# Antibody Fv substitutions against ubiquitin

Target, ubiquitin: MYIDITIDLKNYDGSVFDLRLSNYLHIKQVIHIAWQAKQISLPKREGGWVRVVNKKAVFSGEYKLSDCGVTTGDRLEIL

Starting Fv, with heavy (HC) and light (LC) chains each numbered sequentially: VH: EVTLKESGPALVKPTQTLTLTCTFSGFSLSTPPAGVGWIRQPPGKALEWLANIFWDDKKSYNPSLKNRLTISKDTSKNQVVLTMTNMDPVDTATYYCARVYNEAFDVWGQGTMVTVSS VL: DIQMTQSPSSLSASVGDRVTITCLASEDIPFTLAWYQQKPGKAPKLLIYAADDLQSGVPSRFSGSGSGTDYTLTISSLQPEDFATYYCQQARSRSWTFGGGTKVEIK

Modelled complex:
């Protein structure tokens, strides 16, 4: 199913924006989409780690959004 | 309330295989993102990570020990089992199991002391 | 493997002091660092996860900070019950690593 989430790049260029995407995507794919959508020149950190800010939880890039319980309205800080 | 408890032998002879069981309650290892890990601590020394197992059966092992370690789960019994082969006196330690959450060990068992001696 | 160098190995401080403990990772880690407190004869207790998130039930005098390779645990006002050994632990890869520990003693 598709969900609407906020991507927070405060550890990079500081941008914050929303994405609408499938919750079957892996977190590393979400990061790749974010980098392409915003044309980010800074290198990604290895592992694709995110913090789900509003849920105080941390996940690696190898997990699917659905397996992490990520839902519409969640804010993902790219670590 | 989340609890974990280690069980297994207090004394093991060199070369024998150690089998430890972690029995837990208050959470299920069938539900993401739960995991269980094993950590040991020799008397007076630092903590050493051994292995993790997750709800999806993904496993990871301390690379210096991976040839000696096997971790498995029985989700229906709320148990995780650690097997360590070819025990040596240097493996004498307190062994802990703990819940893995947020890439940390958020709830620990009380630990079980295992002595490896002739 | 990512090596964790924890310093100091021990310290003595008075009740009310600000105490700072550091962990240096041998490689950049993406905030996947935890801090534990262990009292003699007891299991460790999680204080901080994800570098700066306070575990539920942990007093607010404990805080974590840092990024990249340098991480810090701070106790803003040391209390008598804070006598313990403290450990950091990294989780960037499938090979988790603890620091060597810091023993905190009260004068």
């Amino acid at each position: 199913m598709y969900i609407d989430i906020t991507i927070d790049l405060k550890n990079y260029d500081g941008s914050v924006f929303d994405l609408r995407l499938s919750n079957y995507l892996h977190i590393k794919q979400v990061i790749h989409i974010a980098w392409q959508a915003k044309q980010i020149s800074l290198p990604k950190r290895e592992g694709g780690w995110v913090r789900v800010v509003n849920k105080k939880a941390v996940f690696s890039g190898e997990y699917k959004l659905s397996d992490c319980g990520v839902t519409t309205g969640d804010r993902l800080e790219i670590l | 309330e989340v609890t974990l408890k280690e069980s297994g032998p207090a004394l093991v002879k060199p070369t024998q295989t150690l089998t430890l069981t972690c029995t837990f309650s208050g959470f299920s290892l069938s539900t993401p993102p739960a995991g269980v890990g094993w950590i040991r601590q020799p008397p007076g020394k630092a903590l050493e990570w051994l292995a993790n197992i997750f709800w999806d059966d993904k496993k990871s092992y301390n690379p210096s020990l991976k040839n000696r370690l096997t971790i498995s789960k029985d989700t229906s019994k709320n148990q995780v089992v650690l097997t360590m082969t070819n025990m040596d006196p240097v493996d004498t330690a307190t062994y802990y199991c703990a819940r893995v959450y947020n890439e940390a060990f958020d709830v620990w068992g009380q630990g079980t002391m295992v002595t490896v001696s002739s | 493997d990512i090596q964790m160098t924890q310093s100091p190995s021990s310290l003595s401080a008075s009740v009310g002091d600000r105490v700072t403990i550091t962990c240096l990772a041998s490689e950049d880690i993406p905030f996947t660092l935890a801090w534990y407190q262990q009292k003699p004869g007891k299991a460790p207790k999680l204080l901080i996860y994800a570098a700066d998130d306070l575990q539920s039930g942990v007093p607010s005098r404990f805080s974590g900070s840092g990024s990249g390779t340098d991480y810090t645990l701070t106790i803003s006002s040391l209390q008598p019950e804070d006598f313990a050994t403290y450990y950091c632990q990294q989780a960037r890869s499938r090979s988790w690593t603890f620091g060597g520990g810091t023993k905190v003693e009260i004068k």

All structures and binding outcomes here come from computational prediction rather than measurement.

## Round 1: HC K58Y

What happens when tyrosine replaces HC K58, a CDR-H2 lysine that forms a salt bridge with target E62?

The substitution is predicted to weaken binding, so the starting design remains the running best. The variant cannot be placed reliably, but losing the charge pair is a plausible cause.

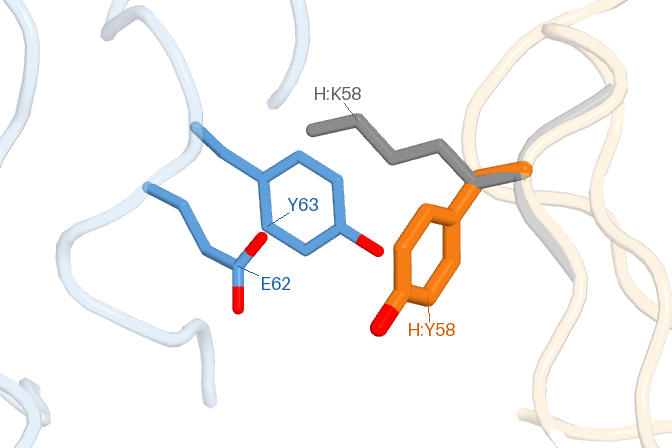
HC K58Y laid onto the earlier pose, with the old side chain gray, the new one orange, and target E62 and Y63 blue. Throughout, dashed lines are the polar contacts of just the one model drawn; some don't hold up in repeat predictions, and the text doesn't count them.

## Round 2: HC P33V

HC P33 in CDR-H1 rests against target F59. How does valine fare there?

It is predicted to stabilize the complex greatly, and the variant becomes the running best. V33 contacts both target F59 and Y63, and HC W55 now meets Y63 too. The branched, nonpolar side chain probably fits this aromatic patch better than proline does.

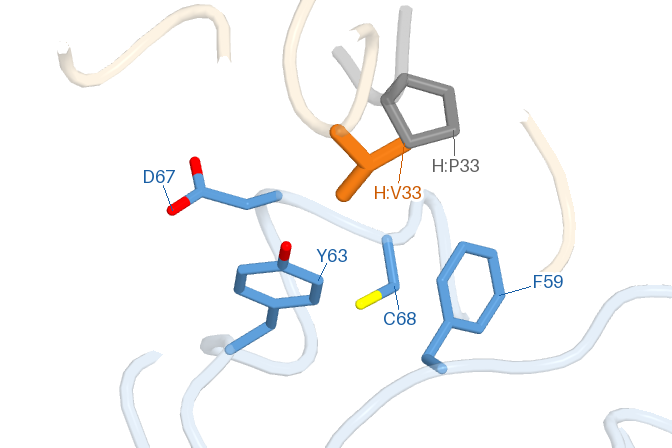
HC P33V with target F59, Y63, D67 and C68.

## Round 3: HC F54Y

Does adding a hydroxyl matter at HC F54, which grazes target Y63 from CDR-H2?

Predicted affinity is essentially unchanged, and the running best stands. Tyrosine makes the same marginal contact, suggesting that its hydroxyl finds little to do.

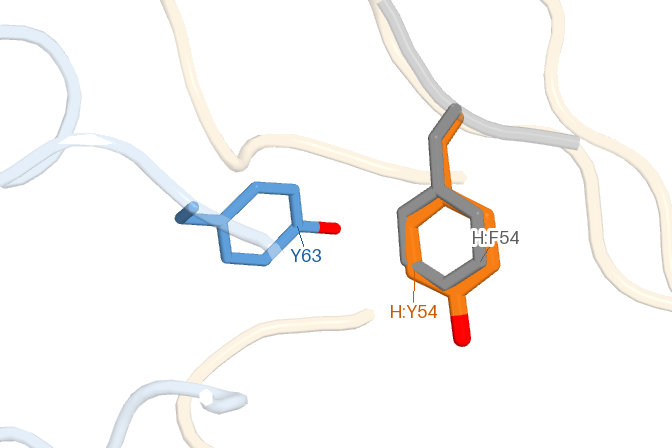
HC F54Y with target Y63.

## Round 4: LC A50E

LC A50 in CDR-L2 hydrogen-bonds to target R51 through its backbone. What does glutamate do here?

The variant is expected to be a much weaker binder and is dropped. No dependable pose emerges. Although glutamate could in principle pair with arginine, this spot may lack room for a long, charged side chain.

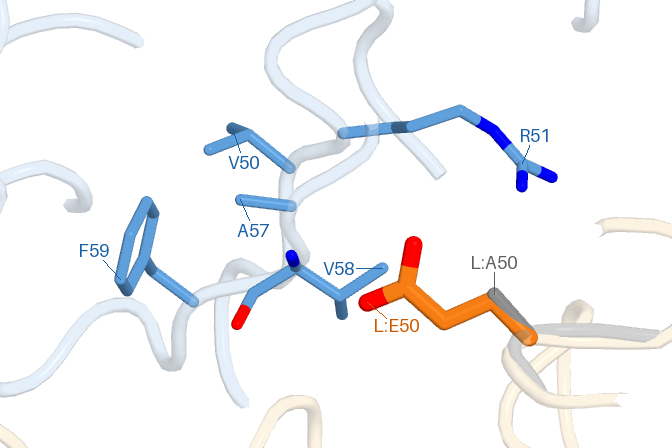
LC A50E laid onto the earlier pose, with target V50, R51, A57, V58 and F59.

## Round 5: LC R92Y

In the running best, LC R92 of CDR-L3 only brushes target W49. What if it becomes tyrosine?

This is expected to reduce affinity sharply, so arginine stays. The new binding geometry is uncertain, and the light original contact does not explain the loss. A rigid ring may be hard to accommodate.

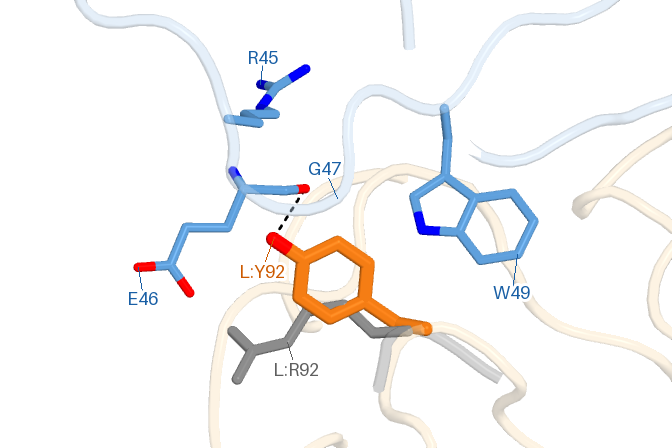
LC R92Y with target R45, E46, G47 and W49.

## Round 6: LC P30Q and LC R94S

LC P30 in CDR-L1 lies against target W49 and L79, while LC R94 in CDR-L3 forms a salt bridge with target E62. What follows from changing them to glutamine and serine?

The pair is predicted to destabilize the complex severely and is set aside. The variant has no trustworthy pose. Loss of a nonpolar contact, a charge pair or both could be responsible.

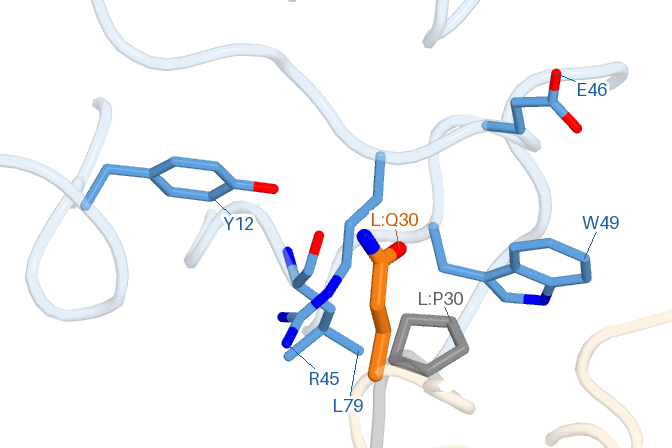
LC P30Q laid onto the earlier pose, with target residues including W49 and L79.

## Round 7: HC P32V and LC Y49F

HC P32 in CDR-H1 touches target D67, and framework residue LC Y49 hydrogen-bonds to the backbone of target K56. How do valine and phenylalanine, respectively, compare?

Together they are predicted to weaken binding greatly, and neither is kept. The new contacts are unresolved. Phenylalanine lacks the hydroxyl that probably makes the hydrogen bond, and removing proline may loosen the loop, but the two effects cannot be separated.

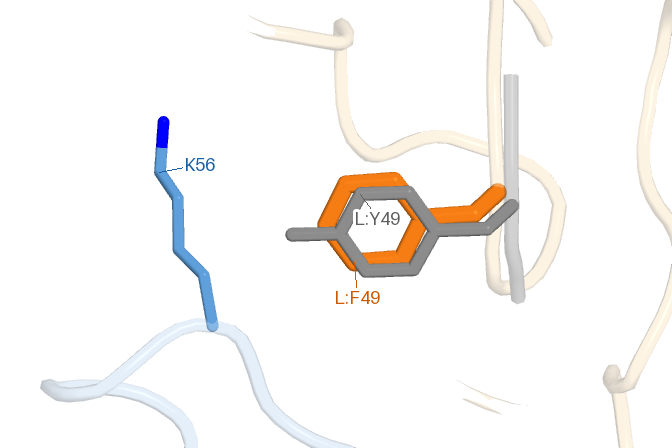
LC Y49F with target K56.

## Round 8: HC Y101Q

HC Y101 in CDR-H3 has no consistent contact with the target. Does glutamine make a difference?

It is expected to enhance affinity and joins the running best. Q101 makes no lasting target contact either, so the contacts do not explain the gain. An indirect effect on loop shape is possible.

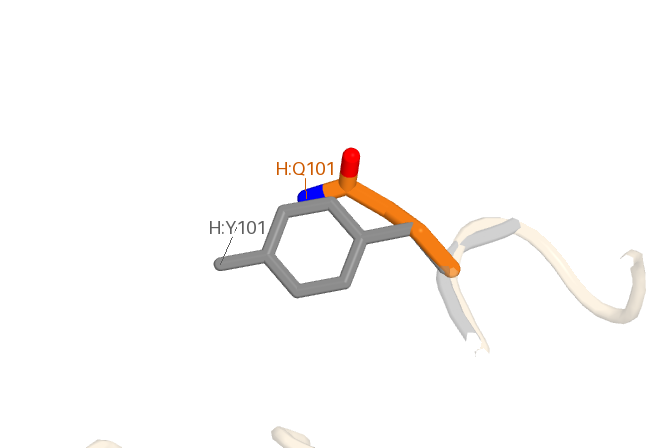
HC Y101Q, with no target residue close enough to be drawn.

## Round 9: HC F54Y and LC D52Y

What do tyrosines do in place of HC F54, at the edge of target Y63, and LC D52, a CDR-L2 residue salt-bridged to target R51?

They are predicted to strengthen binding, and both enter the running best. HC Y54 still only skims Y63, whereas LC Y52 lies along target R51 and hydrogen-bonds to both R51 and E77. Since HC F54Y alone changed little in round 3, LC D52Y is the likelier source of the gain. Its ring and neutral hydroxyl may suit this mixed-charge patch better than a carboxylate.

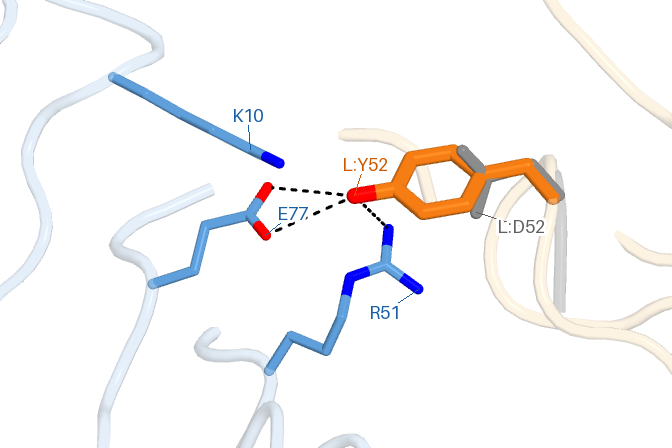
LC D52Y with target K10, R51 and E77.

## Round 10: LC R92G

LC R92 now forms a salt bridge with target E46 and leans on W49. What happens when glycine removes its side chain?

Affinity is expected to stay about level, and the running best keeps arginine. G92 retains just a faint contact with W49. The arginine's interactions apparently add little net benefit, which suggests that round 5 reflects the arrival of tyrosine more than the loss of charge.

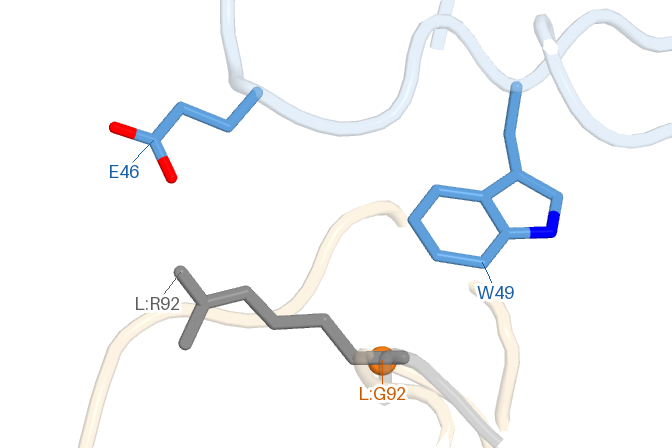
LC R92G with target E46 and W49.

## Round 11: HC E103Y and LC P30E

HC E103 in CDR-H3 lightly touches target W49, V58 and S60, and LC P30 sits against target W49 and L79. What comes of tyrosine at the first and glutamate at the second?

The result is expected to be a far weaker binder and is not retained. Yet HC Y103 contacts target W49, V58 and F59 and hydrogen-bonds to S60. LC E30 meets target R45 and W49 and hydrogen-bonds to W49 and the backbone of E46 and G47.

Elsewhere, LC F31 trades target N11 for R45, LC D28 loses its salt bridge with R45, and LC Y49 no longer rests on target K56. These losses, or the cost of burying glutamate, may outweigh the new contacts.

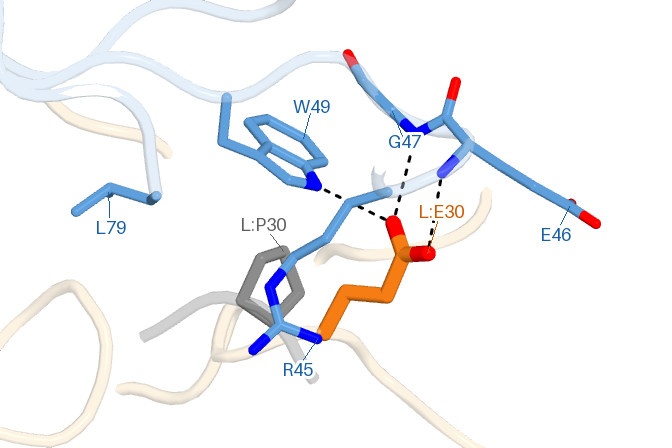
LC P30E with target R45, E46, G47, W49 and L79.

## Round 12: HC W55Y

How does tyrosine compare with HC W55, the CDR-H2 tryptophan lying against target Y63?

The complex is predicted to be about as stable as before, and tryptophan stays. Y55 preserves the contact, so either aromatic ring seems adequate.

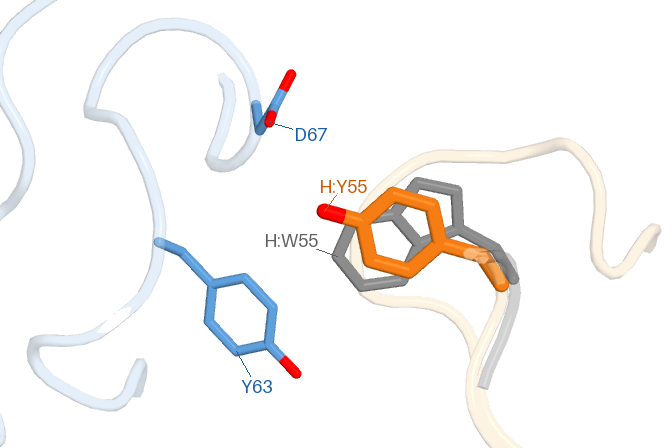
HC W55Y with target Y63 and D67.

## Round 13: LC D53S and LC R92N

LC D53 in CDR-L2 forms a salt bridge with target R51, while LC R92 pairs with target E46 and contacts W49. What if they become serine and asparagine?

This is predicted to destabilize the complex greatly, leaving the running best unchanged. The Fv shifts: LC S53 grazes target Q29 and H32, and LC N92 meets target Y2. LC D28 and P30 also lose target R45 and L79, respectively. Since position 92 tolerates glycine, loss of the D53 salt bridge is a reasonable suspect, though asparagine may carry its own cost.

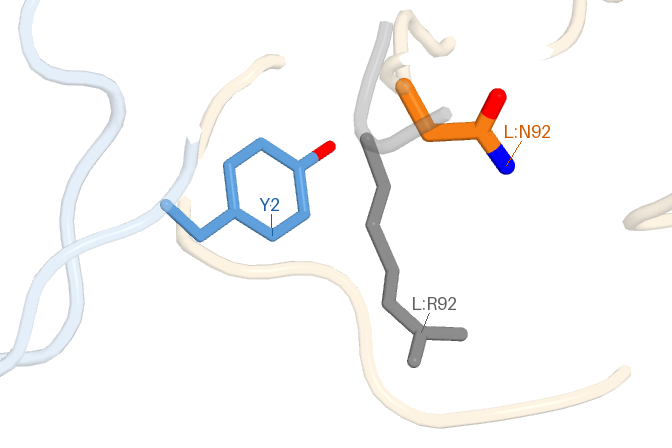
LC R92N with target Y2, the old binder laid onto the new pose.

## Round 14: LC S93Q

LC S93 in CDR-L3 just reaches target W49. Does the longer glutamine change anything?

Little change in binding is predicted, so serine remains. Q93 is equally peripheral, and LC R92 stops leaning on target W49, again suggesting that this arginine contact is dispensable.

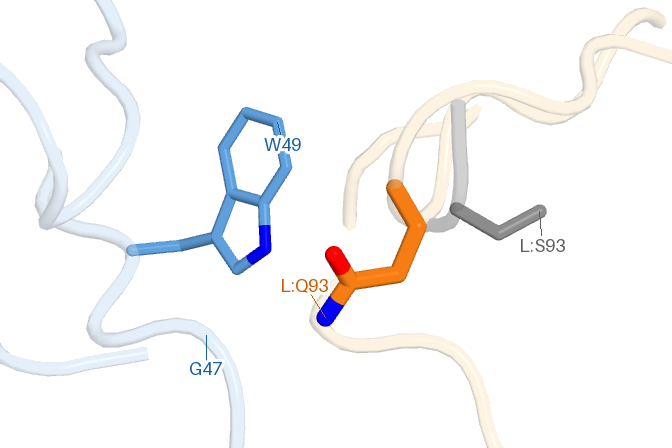
LC S93Q with target G47 and W49.

## Round 15: HC E103L and LC Y52D

HC E103 skims target W49, V58 and S60, while LC Y52 engages target R51 and E77. What is the effect of leucine at the first with a return to aspartate at the second?

The combination is expected to reduce affinity greatly and is discarded. HC L103 settles against target W49 and V58, and LC D52 regains its salt bridge with target R51 but has no bond to E77. LC P30 swaps target W49 for R45, and LC Y49 stops resting on target K56. Undoing the likely gain of round 9 may contribute, as may leucine disturbing its neighbours.

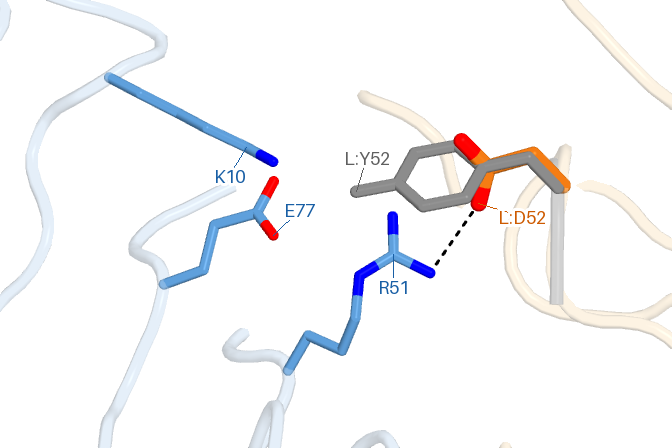
LC Y52D with target K10, R51 and E77.

## Round 16: HC N102Y and LC F31E

HC N102 in CDR-H3 contacts target A57 and hydrogen-bonds to the V58 backbone, and LC F31 in CDR-L1 lies against target N11 and L79. How do tyrosine and glutamate, respectively, fare?

They are predicted to weaken binding severely, and the running best holds. HC Y102 touches target A57 and F59 but lacks the backbone bond, while LC E31 sits near the like-charged target E77. LC Y52 loses its bond to E77, and LC R92 no longer leans on target W49. New backbone hydrogen bonds from LC I29 and R92 to target R45 and W49 apparently cannot compensate. Charge repulsion and the lost bonds are both plausible causes.

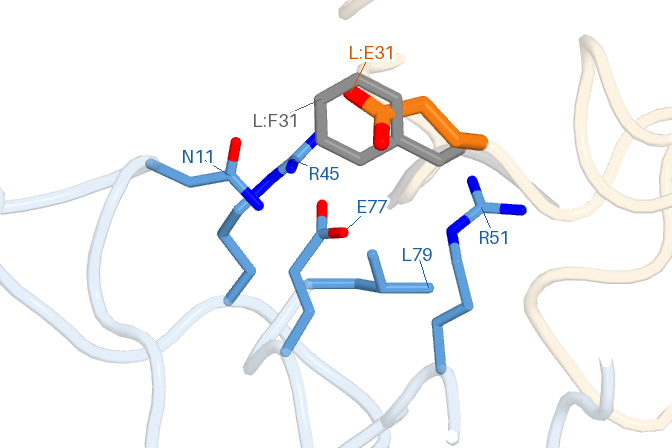
LC F31E with target N11, R45, R51, E77 and L79.

## The resulting design

Which design comes out best overall?

It is the round 9 variant, carrying HC P33V, HC F54Y, HC Y101Q and LC D52Y. Its interface is modelled with confidence, and it is expected to be a much stronger binder than the starting Fv.

Its sequence: VH: EVTLKESGPALVKPTQTLTLTCTFSGFSLSTPVAGVGWIRQPPGKALEWLANIYWDDKKSYNPSLKNRLTISKDTSKNQVVLTMTNMDPVDTATYYCARVQNEAFDVWGQGTMVTVSS VL: DIQMTQSPSSLSASVGDRVTITCLASEDIPFTLAWYQQKPGKAPKLLIYAAYDLQSGVPSRFSGSGSGTDYTLTISSLQPEDFATYYCQQARSRSWTFGGGTKVEIK

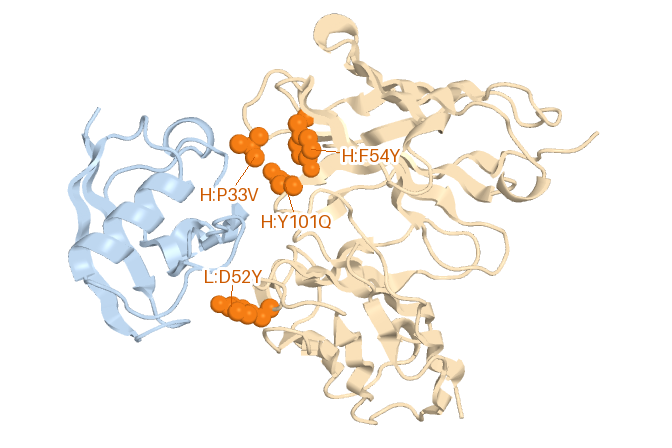
The final complex, with the target pale blue, the binder pale orange and side chains that differ from the start as orange spheres.

What does this target want from a binder?

The predictions favor a small, branched nonpolar residue at HC 33 against target F59 and Y63, and tyrosine at LC 52 spanning target R51 and E77. They also favor glutamine over tyrosine at HC 101, for unclear reasons.

Paired substitutions give less certain support for keeping nonpolar LC P30 and F31 around target W49 and L79, the hydrogen bonds from HC N102 and LC Y49 to the target backbone, and the salt bridges from LC D53 and R94 to target R51 and E62. HC 54 and 55 tolerate tyrosine, LC 92 glycine, and LC 93 glutamine.

The predictions disfavor glutamate at LC 50 and tyrosine at LC 92 or HC 58. More tentatively, they argue against acidic residues at LC 30 and 31 and large hydrophobic ones at HC 103, where new contacts come alongside the loss of existing ones.